Editing a minibinder against a CopG family regulator

The target is a CopG family transcriptional regulator from Bacillaceae: MTLNPIFRKDIPKEMVNPNVRNNPVDKPKRATRSDKKVHIKIPLTLEERQLVRKVAREKKMYPTHLCTYLIKRGLQLGTQFPAFDYPSNSDKSYPAKLDQLTTEKIDSLTIDWDCSRRQAAHRILITMLKAEGID

The starting design is a 67-residue minibinder: SSGLSADELYLAEREEMLEDELATWIEFYQDGEADGHATEKEFEDFLEEYKEMREEFLEMKRRILAQ

This is the structural model for those sequences.
């Protein structure tokens, strides 16, 4: 019988900076500030990502600004948001950088839709992309 | 006029948006929060896209300023 796995489970976490001299410095606070923005990662299929780029060029925006703009606009308009397939396995994404008010509205929808922030943001974004990208 | 021309204002706005796009991705890569952050691969792919966007902006700026 070997104990190798057990030995490895002992931790040496990366608290390897045990050389704590004296760390008088405060950690970053968790305090919520009204000027803090939240990044929400929005996974996208290749086709969806290309649609973001196309619509961004048409509106003379960059992709991240477009994603943020469309999410805020969809929430302001109160549009109905149909369900879309969520690309959980995609390695493509854009961030949306959202203020506290918008994030709170998304959080309310995550409860209604029983989903994650990313899934809610994706659903809103794709709804708005299809509305703006209707040819 | 003592202000910026319409073209100069447009260029300034476009440059600010481009810089903000880069800053957003740096934050998304370095300081991502509970709702995800960029992987190294995603950030590298963004940098290729950003290089294209920046080159397009610089070309437009050069044309406009050269009249």
């Amino acid at each position: 019988m070997t104990l190798n796995p057990i030995f490895r489970k002992d931790i040496p976490k990366e608290m390897v900076n045990p050389n704590v001299r004296n760390n008088p410095v405060d950690k970053p606070k968790r305090a919520t500030r009204s000027d803090k923005k939240v990044h929400i990662k929005i996974p996208l299929t290749l086709e969806e990502r290309q649609l973001v780029r196309k619509v961004a060029r048409e509106k003379k925006m960059y992709p991240t600004h477009l994603c943020t703009y469309l999410i805020k606009r969809g929430l302001q308009l109160g549009t109905q948001f149909p369900a879309f397939d969520y690309p959980s396995n995609s390695d493509k994404s854009y961030p949306a950088k959202l203020d506290q008010l918008t994030t709170e509205k998304i959080d309310s929808l995550t409860i209604d839709w029983d989903c994650s922030r990313r899934q809610a943001a994706h659903r809103i974004l794709i709804t708005m992309l299809k509305a703006e990208g209707i040819d | 006029s003592s202000g910026l021309s319409a073209d100069e204002l447009y260029l300034a706005e476009r440059e600010e948006m481009l810089e903000d796009e880069l800053a957003t991705w740096i934050e998304f890569y370095q300081d991502g929060e509970a709702d995800g952050h960029a992987t190294e691969k995603e950030f590298e792919d963004f940098l290729e896209e950003y290089k294209e966007m920046r080159e397009e902006f610089l070309e437009m700026k050069r044309r406009i300023l050269a009249q």

The binder has two helices joined by a loop. Its first helix runs across target Y62, T64 and H65 to the strands carrying H39, K41 and P95. Its loop meets target K41, R117 and R118, and its second helix turns acidic side chains toward target R49, R53 and R57.

All structures and binding effects here are computed, not measured. Each variant is built from and compared with the working design, the best one so far.

1. Does D35Y/E49Q bring stronger predicted binding than the starting design has? Result: No, binding weakens. In the loop, tyrosine trades the salt bridge to target R117 for packing against P43 and R118. In the second helix, neutral Q49 loses the links to target R49, R53 and Y94. Removing acids from such basic surroundings is a likely cost.

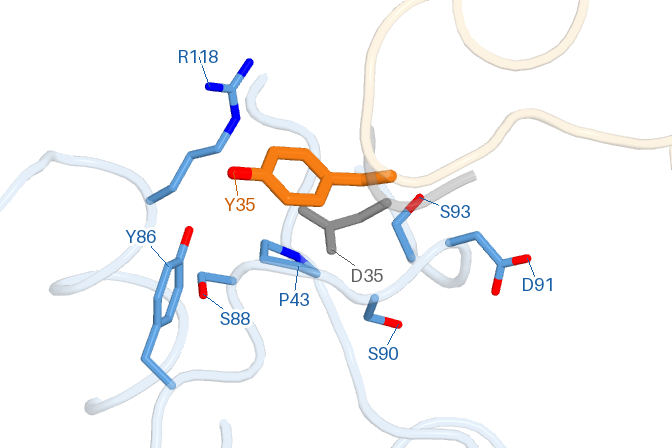
D35Y near target P43, S93 and R118, with the old side chain gray, the new one orange and target residues blue. In every panel, a dashed line is a polar contact in that particular model; the discussion ignores those that don't recur across predictions.

2. Does R14E/G36E/H37D improve modelled binding? Result: No, it makes binding worse. In the first helix, E14 keeps hold of target Y62 but loses arginine's hydrogen bond to the K60 backbone. In the loop, E36 gains bonds to target R118 and K41, while D37 loses its backbone bond to K41. The gains apparently fail to cover the losses.

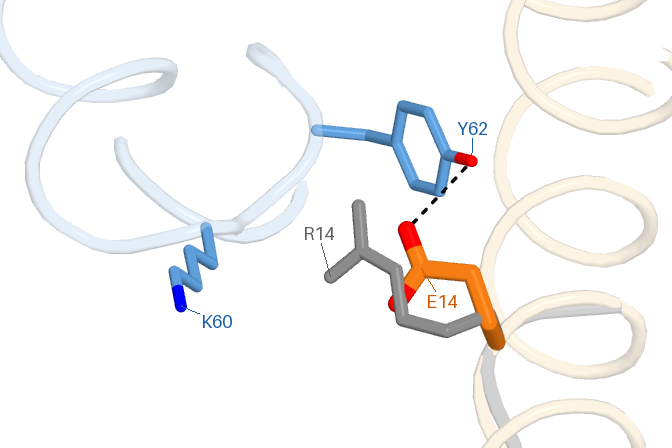
R14E beside target K60 and Y62.

3. Would the binder be expected to bind better or worse after E21G/D35G? Result: Much worse. Binder E21 hydrogen-bonds to target T64 and H65, and binder D35 pairs with target R117. Glycine has no side chain to do either job, and its flexibility may also loosen the first helix.

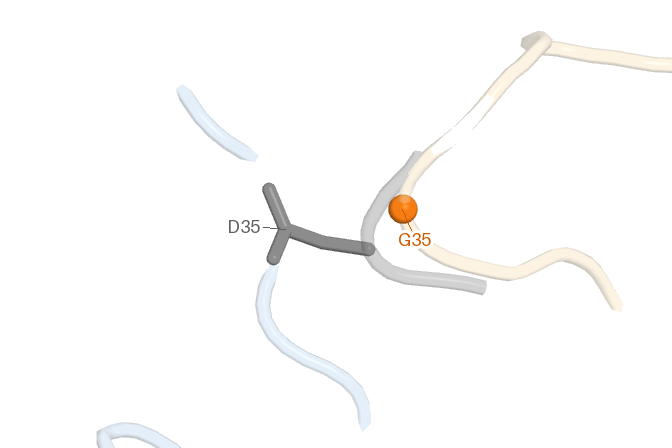
D35G in the binder's loop.

4. If I introduce T24S/F28E/E33P, does predicted binding go down? Result: Yes, it drops sharply. No reliable bound structure emerges, so the new contacts are unknown. Binder F28 normally rests against target K41 and P95, and replacing its ring with a charge may spoil that fit, though the other edits could contribute.

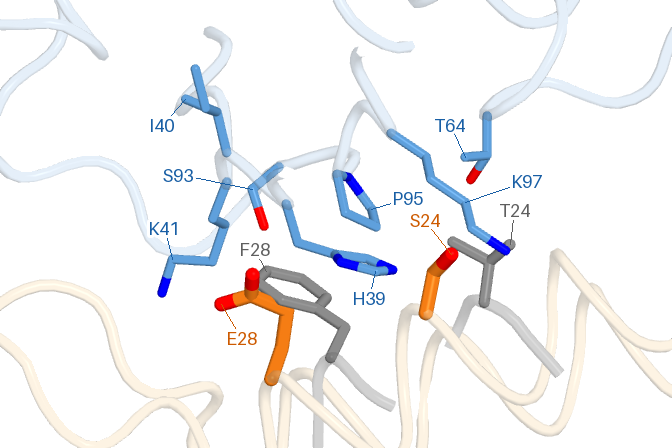
F28E and T24S among target H39, K41, T64 and P95.

5. Is R14V/E21N worth synthesizing if my goal is tighter binding? Result: No, it is predicted to bind far worse. Binder V14 only grazes target Y62 and misses K60. Binder N21 retains a hydrogen bond to target T64 but loses those to its backbone and to H65. Both replacements may simply be too short.

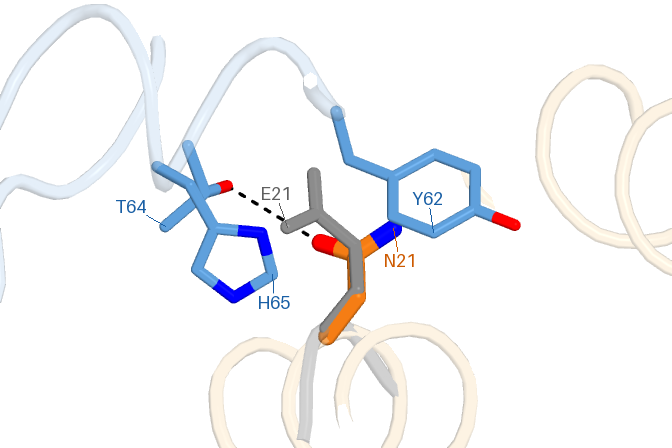
E21N facing target Y62, T64 and H65.

6. Does M17V/H37E/E42Q bring stronger computed binding? Result: No, binding weakens. Binder V17 loses methionine's contact with target H65, and Q42, in the second helix, gives up the salt bridge to target K41 and the hydrogen bond to S93. A new bridge from binder E37 to target R118 does not appear to compensate.

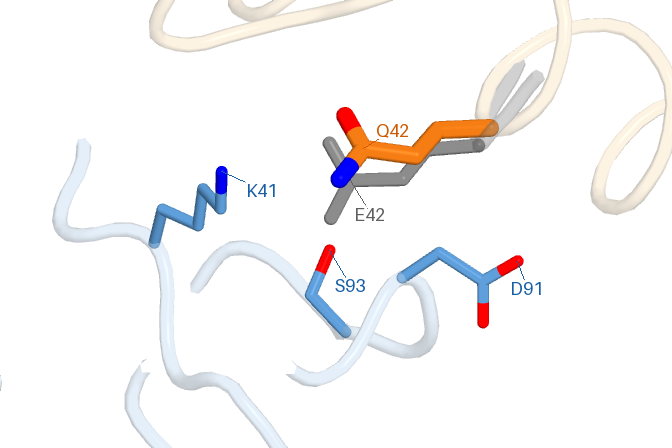
E42Q near target K41, D91 and S93.

7. Does E49Q/M53R improve predicted binding? Result: No, it makes binding far worse. The binder cannot be placed with confidence. The edits remove the acid paired with target R49 and R53 and put a positive charge where methionine lay against target Y62, so repulsion is plausible.

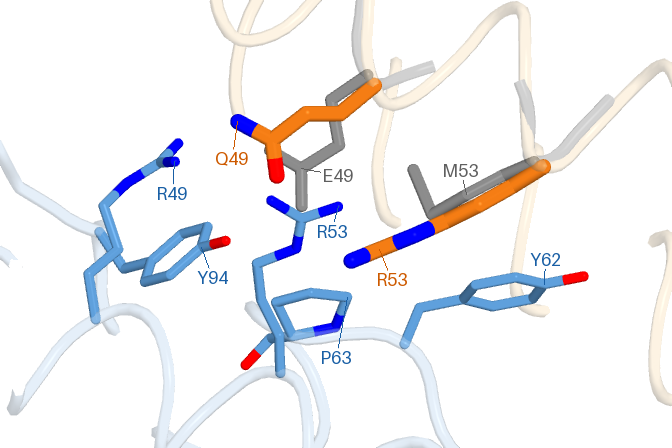
E49Q and M53R, overlaid on the earlier pose, with target R49, R53, Y62 and Y94.

8. Would the binder bind better or worse after T24Q/T39S? Result: Better, by prediction. In the first helix, T24 only brushes the target, whereas the longer Q24 lies against target T64 and hydrogen-bonds to H65. The binder shifts, shedding hydrogen bonds to target Y62 and H39. Loop position 39 makes no lasting contact before or after, so Q24 is the likelier contributor, though neither edit is tested alone. Both enter the working design.

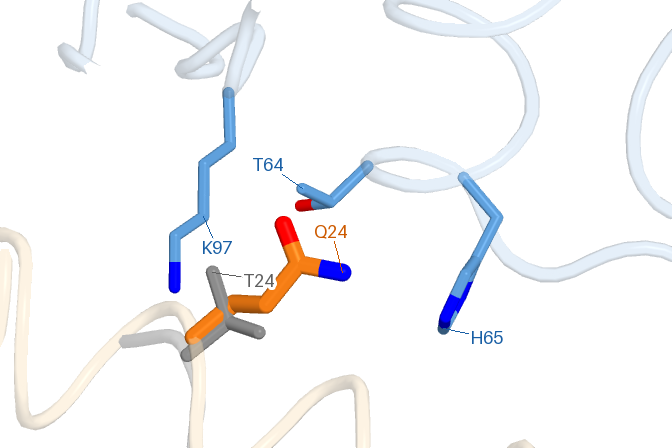
T24Q beside target T64, H65 and K97.

9. If I introduce R14Q/F28Y, does modelled binding go down? Result: Yes, it drops. Binder Q14 keeps the bond to the target K60 backbone but stops packing against K60 and Y62. Binder Y28 retains target P95 while losing H39 and K41, suggesting that the added hydroxyl fits poorly.

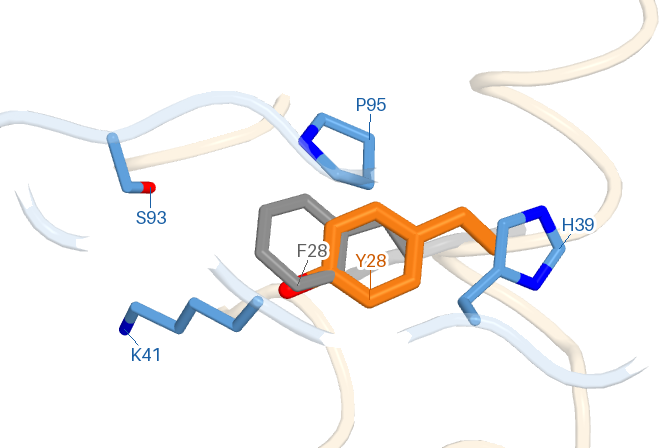
F28Y among target H39, K41, S93 and P95.

10. Is R14I/E15D/E27D worth making for tighter binding? Result: No, it is expected to bind much worse. The complex is too uncertain to read contacts from. Isoleucine cannot reproduce arginine's side-chain bond to target K60, and binder D27 has less reach toward target H39 and K97. Aspartate also tends to destabilize helices, which could matter even at binder position 15, outside the interface.

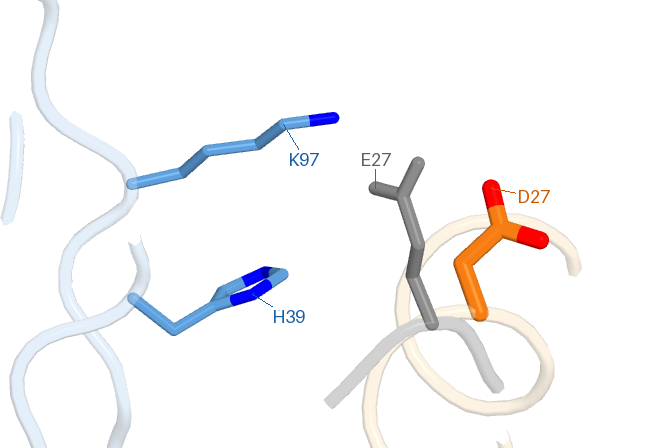
E27D, overlaid on the earlier pose, with target H39 and K97.

11. Does D20K/E56Q bring stronger predicted binding than the working design has? Result: No, binding weakens. Binder K20 lets go of target H65, and binder E21 and Q24 lose their hydrogen bonds to it too. In the second helix, Q56 lacks the charge that paired with target R57. Either site could account for the decline.

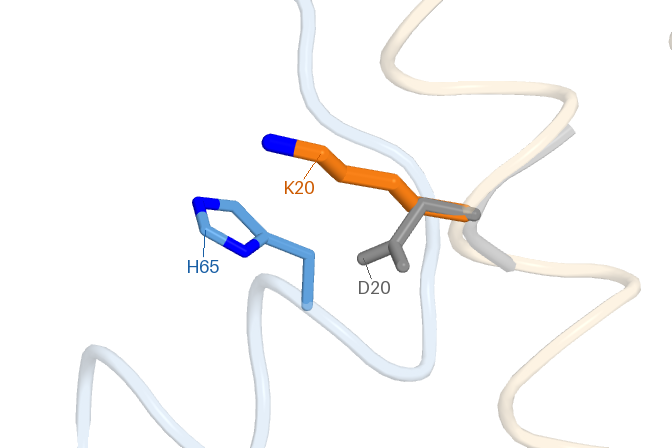
D20K with target H65.

12. Does L18H/E19T/R54K improve computed binding? Result: No, it makes binding much worse. Binder H18 keeps leucine's packing on target Y62 and adds a hydrogen bond, while binder T19 and K54 make little or no contact. That does not explain the drop. The accompanying shift may matter, since it costs binder R14 its packing on target Y62 and separates binder D20 from target H65.

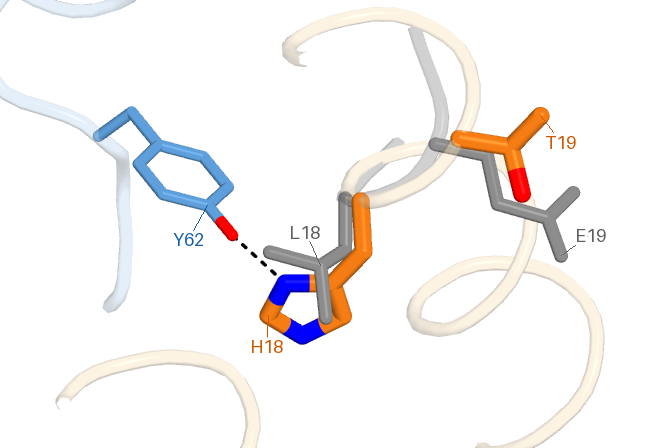
E19T and L18H with target Y62.

13. Would the binder bind better or worse after R14M/E27M/D35Y? Result: Far worse, in the prediction. Binder M14 stays on target Y62 but leaves K60, and binder M27 loses target H39 and the K97 salt bridge. Binder Y35 settles against target H39, abandoning K41 and R117. Uncharged replacements seem ill suited to these basic partners.

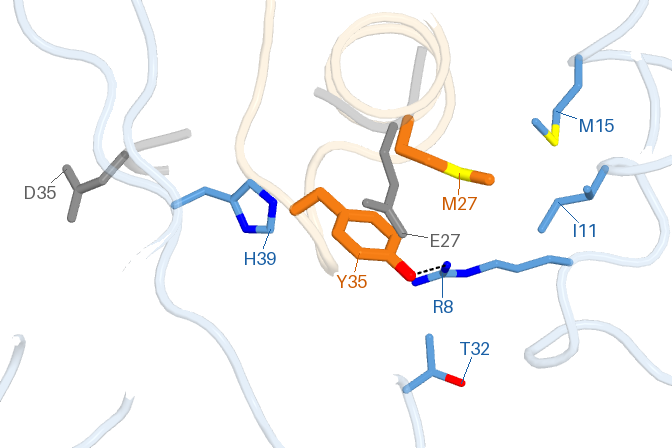
D35Y and E27M with target R8, I11, M15, T32 and H39.

14. If I introduce W25L/F28V/E49W, does predicted binding go down? Result: Yes, steeply. No dependable arrangement of the complex is found. The edits shrink the aromatic pair covering target P95, remove tryptophan's hydrogen bond to target T64, and put a bulky ring where an acid met target R49. Any of these could be responsible.

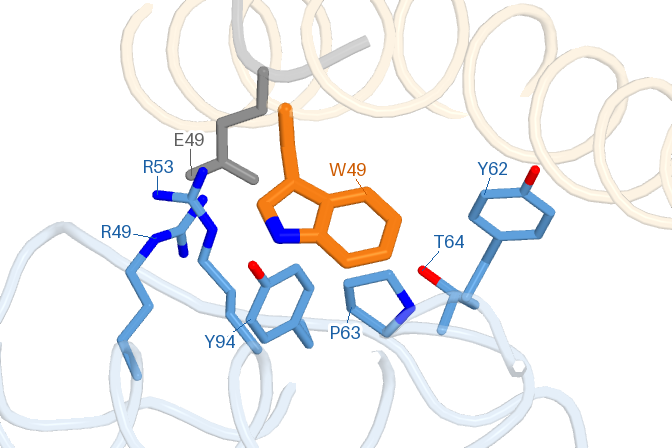
E49W, overlaid on the earlier pose, with target R49, R53, Y62 and Y94.

15. Is A12G/M17F/E27D worth synthesizing for tighter binding? Result: No, its modelled binding is far weaker. Binder F17 adds contact with target H65, but binder Q24 loses its bond there. Binder D27 keeps the salt bridge to target K97 while slipping off H39. Binder position 12 has no regular target contact, though glycine there may weaken the helix.

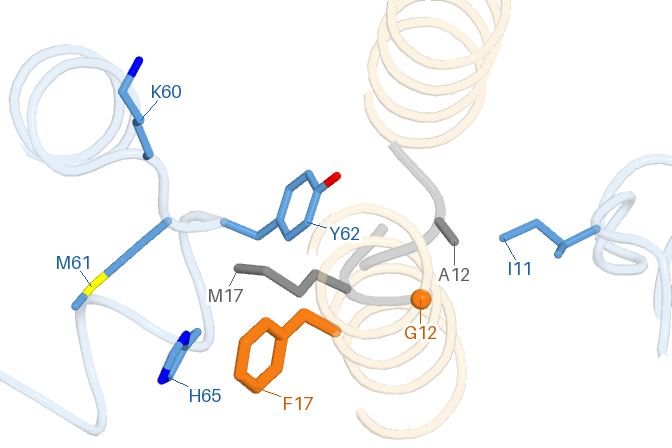
M17F and A12G with target K60, Y62 and H65.

16. Does M17Q/A34G/D35E bring stronger predicted binding? Result: Yes, binding strengthens. Binder E35 keeps aspartate's backbone pairing with target K41, extends it to H39, and forms a salt bridge with R117. Binder G34 may give the loop the freedom to sit this way, while Q17 preserves packing on target Y62. The gain comes despite binder D20 and E21 losing hydrogen bonds to the target H65 side chain. All three edits are kept, their separate effects unknown.

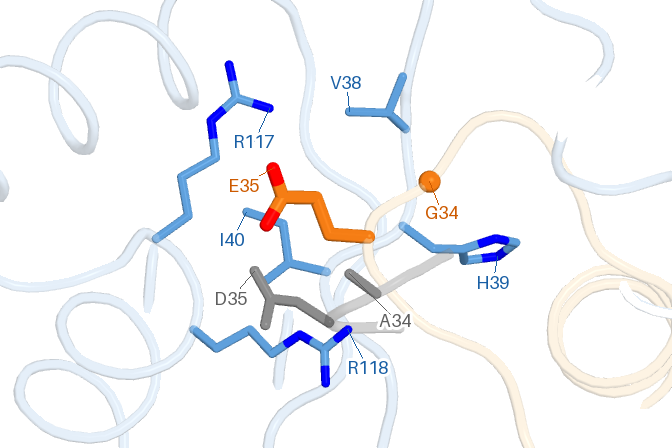
D35E and A34G beside target V38, H39, I40, R117 and R118.

The best design carries M17Q/T24Q/A34G/D35E/T39S and is predicted to bind far better than the start, with a confidently modelled interface: SSGLSADELYLAEREEQLEDELAQWIEFYQDGEGEGHASEKEFEDFLEEYKEMREEFLEMKRRILAQ

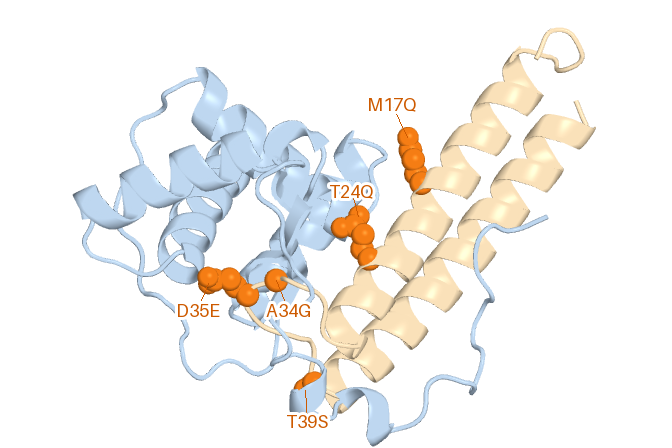
The final complex, with the target pale blue, the binder pale orange and side chains changed from the start as orange spheres.

The predictions favor an acidic binder with an aromatic center. In the first helix, that means W25 and F28 over target P95, a long R14 reaching target K60 and Y62, and E21 hydrogen-bonding around target T64. Glutamine is accommodated at binder positions 17 and 24, against target Y62 and T64 respectively, and binder L18 adds packing on that tyrosine. In the loop, the favored combination is G34 with E35, whose backbone pairs with the target strand while its charge meets target R117.

Around this center, binder E27, E42, E49 and E56 pair with target K97, K41, R49 and R57, respectively, with target R53 also held by the second helix's acids. The predictions argue against neutralizing these acids, adding positive charge near them, altering the aromatic pair, or putting shorter or helix-weakening residues in the first helix. Because every variant combines edits, the overall pattern is better supported than any single substitution.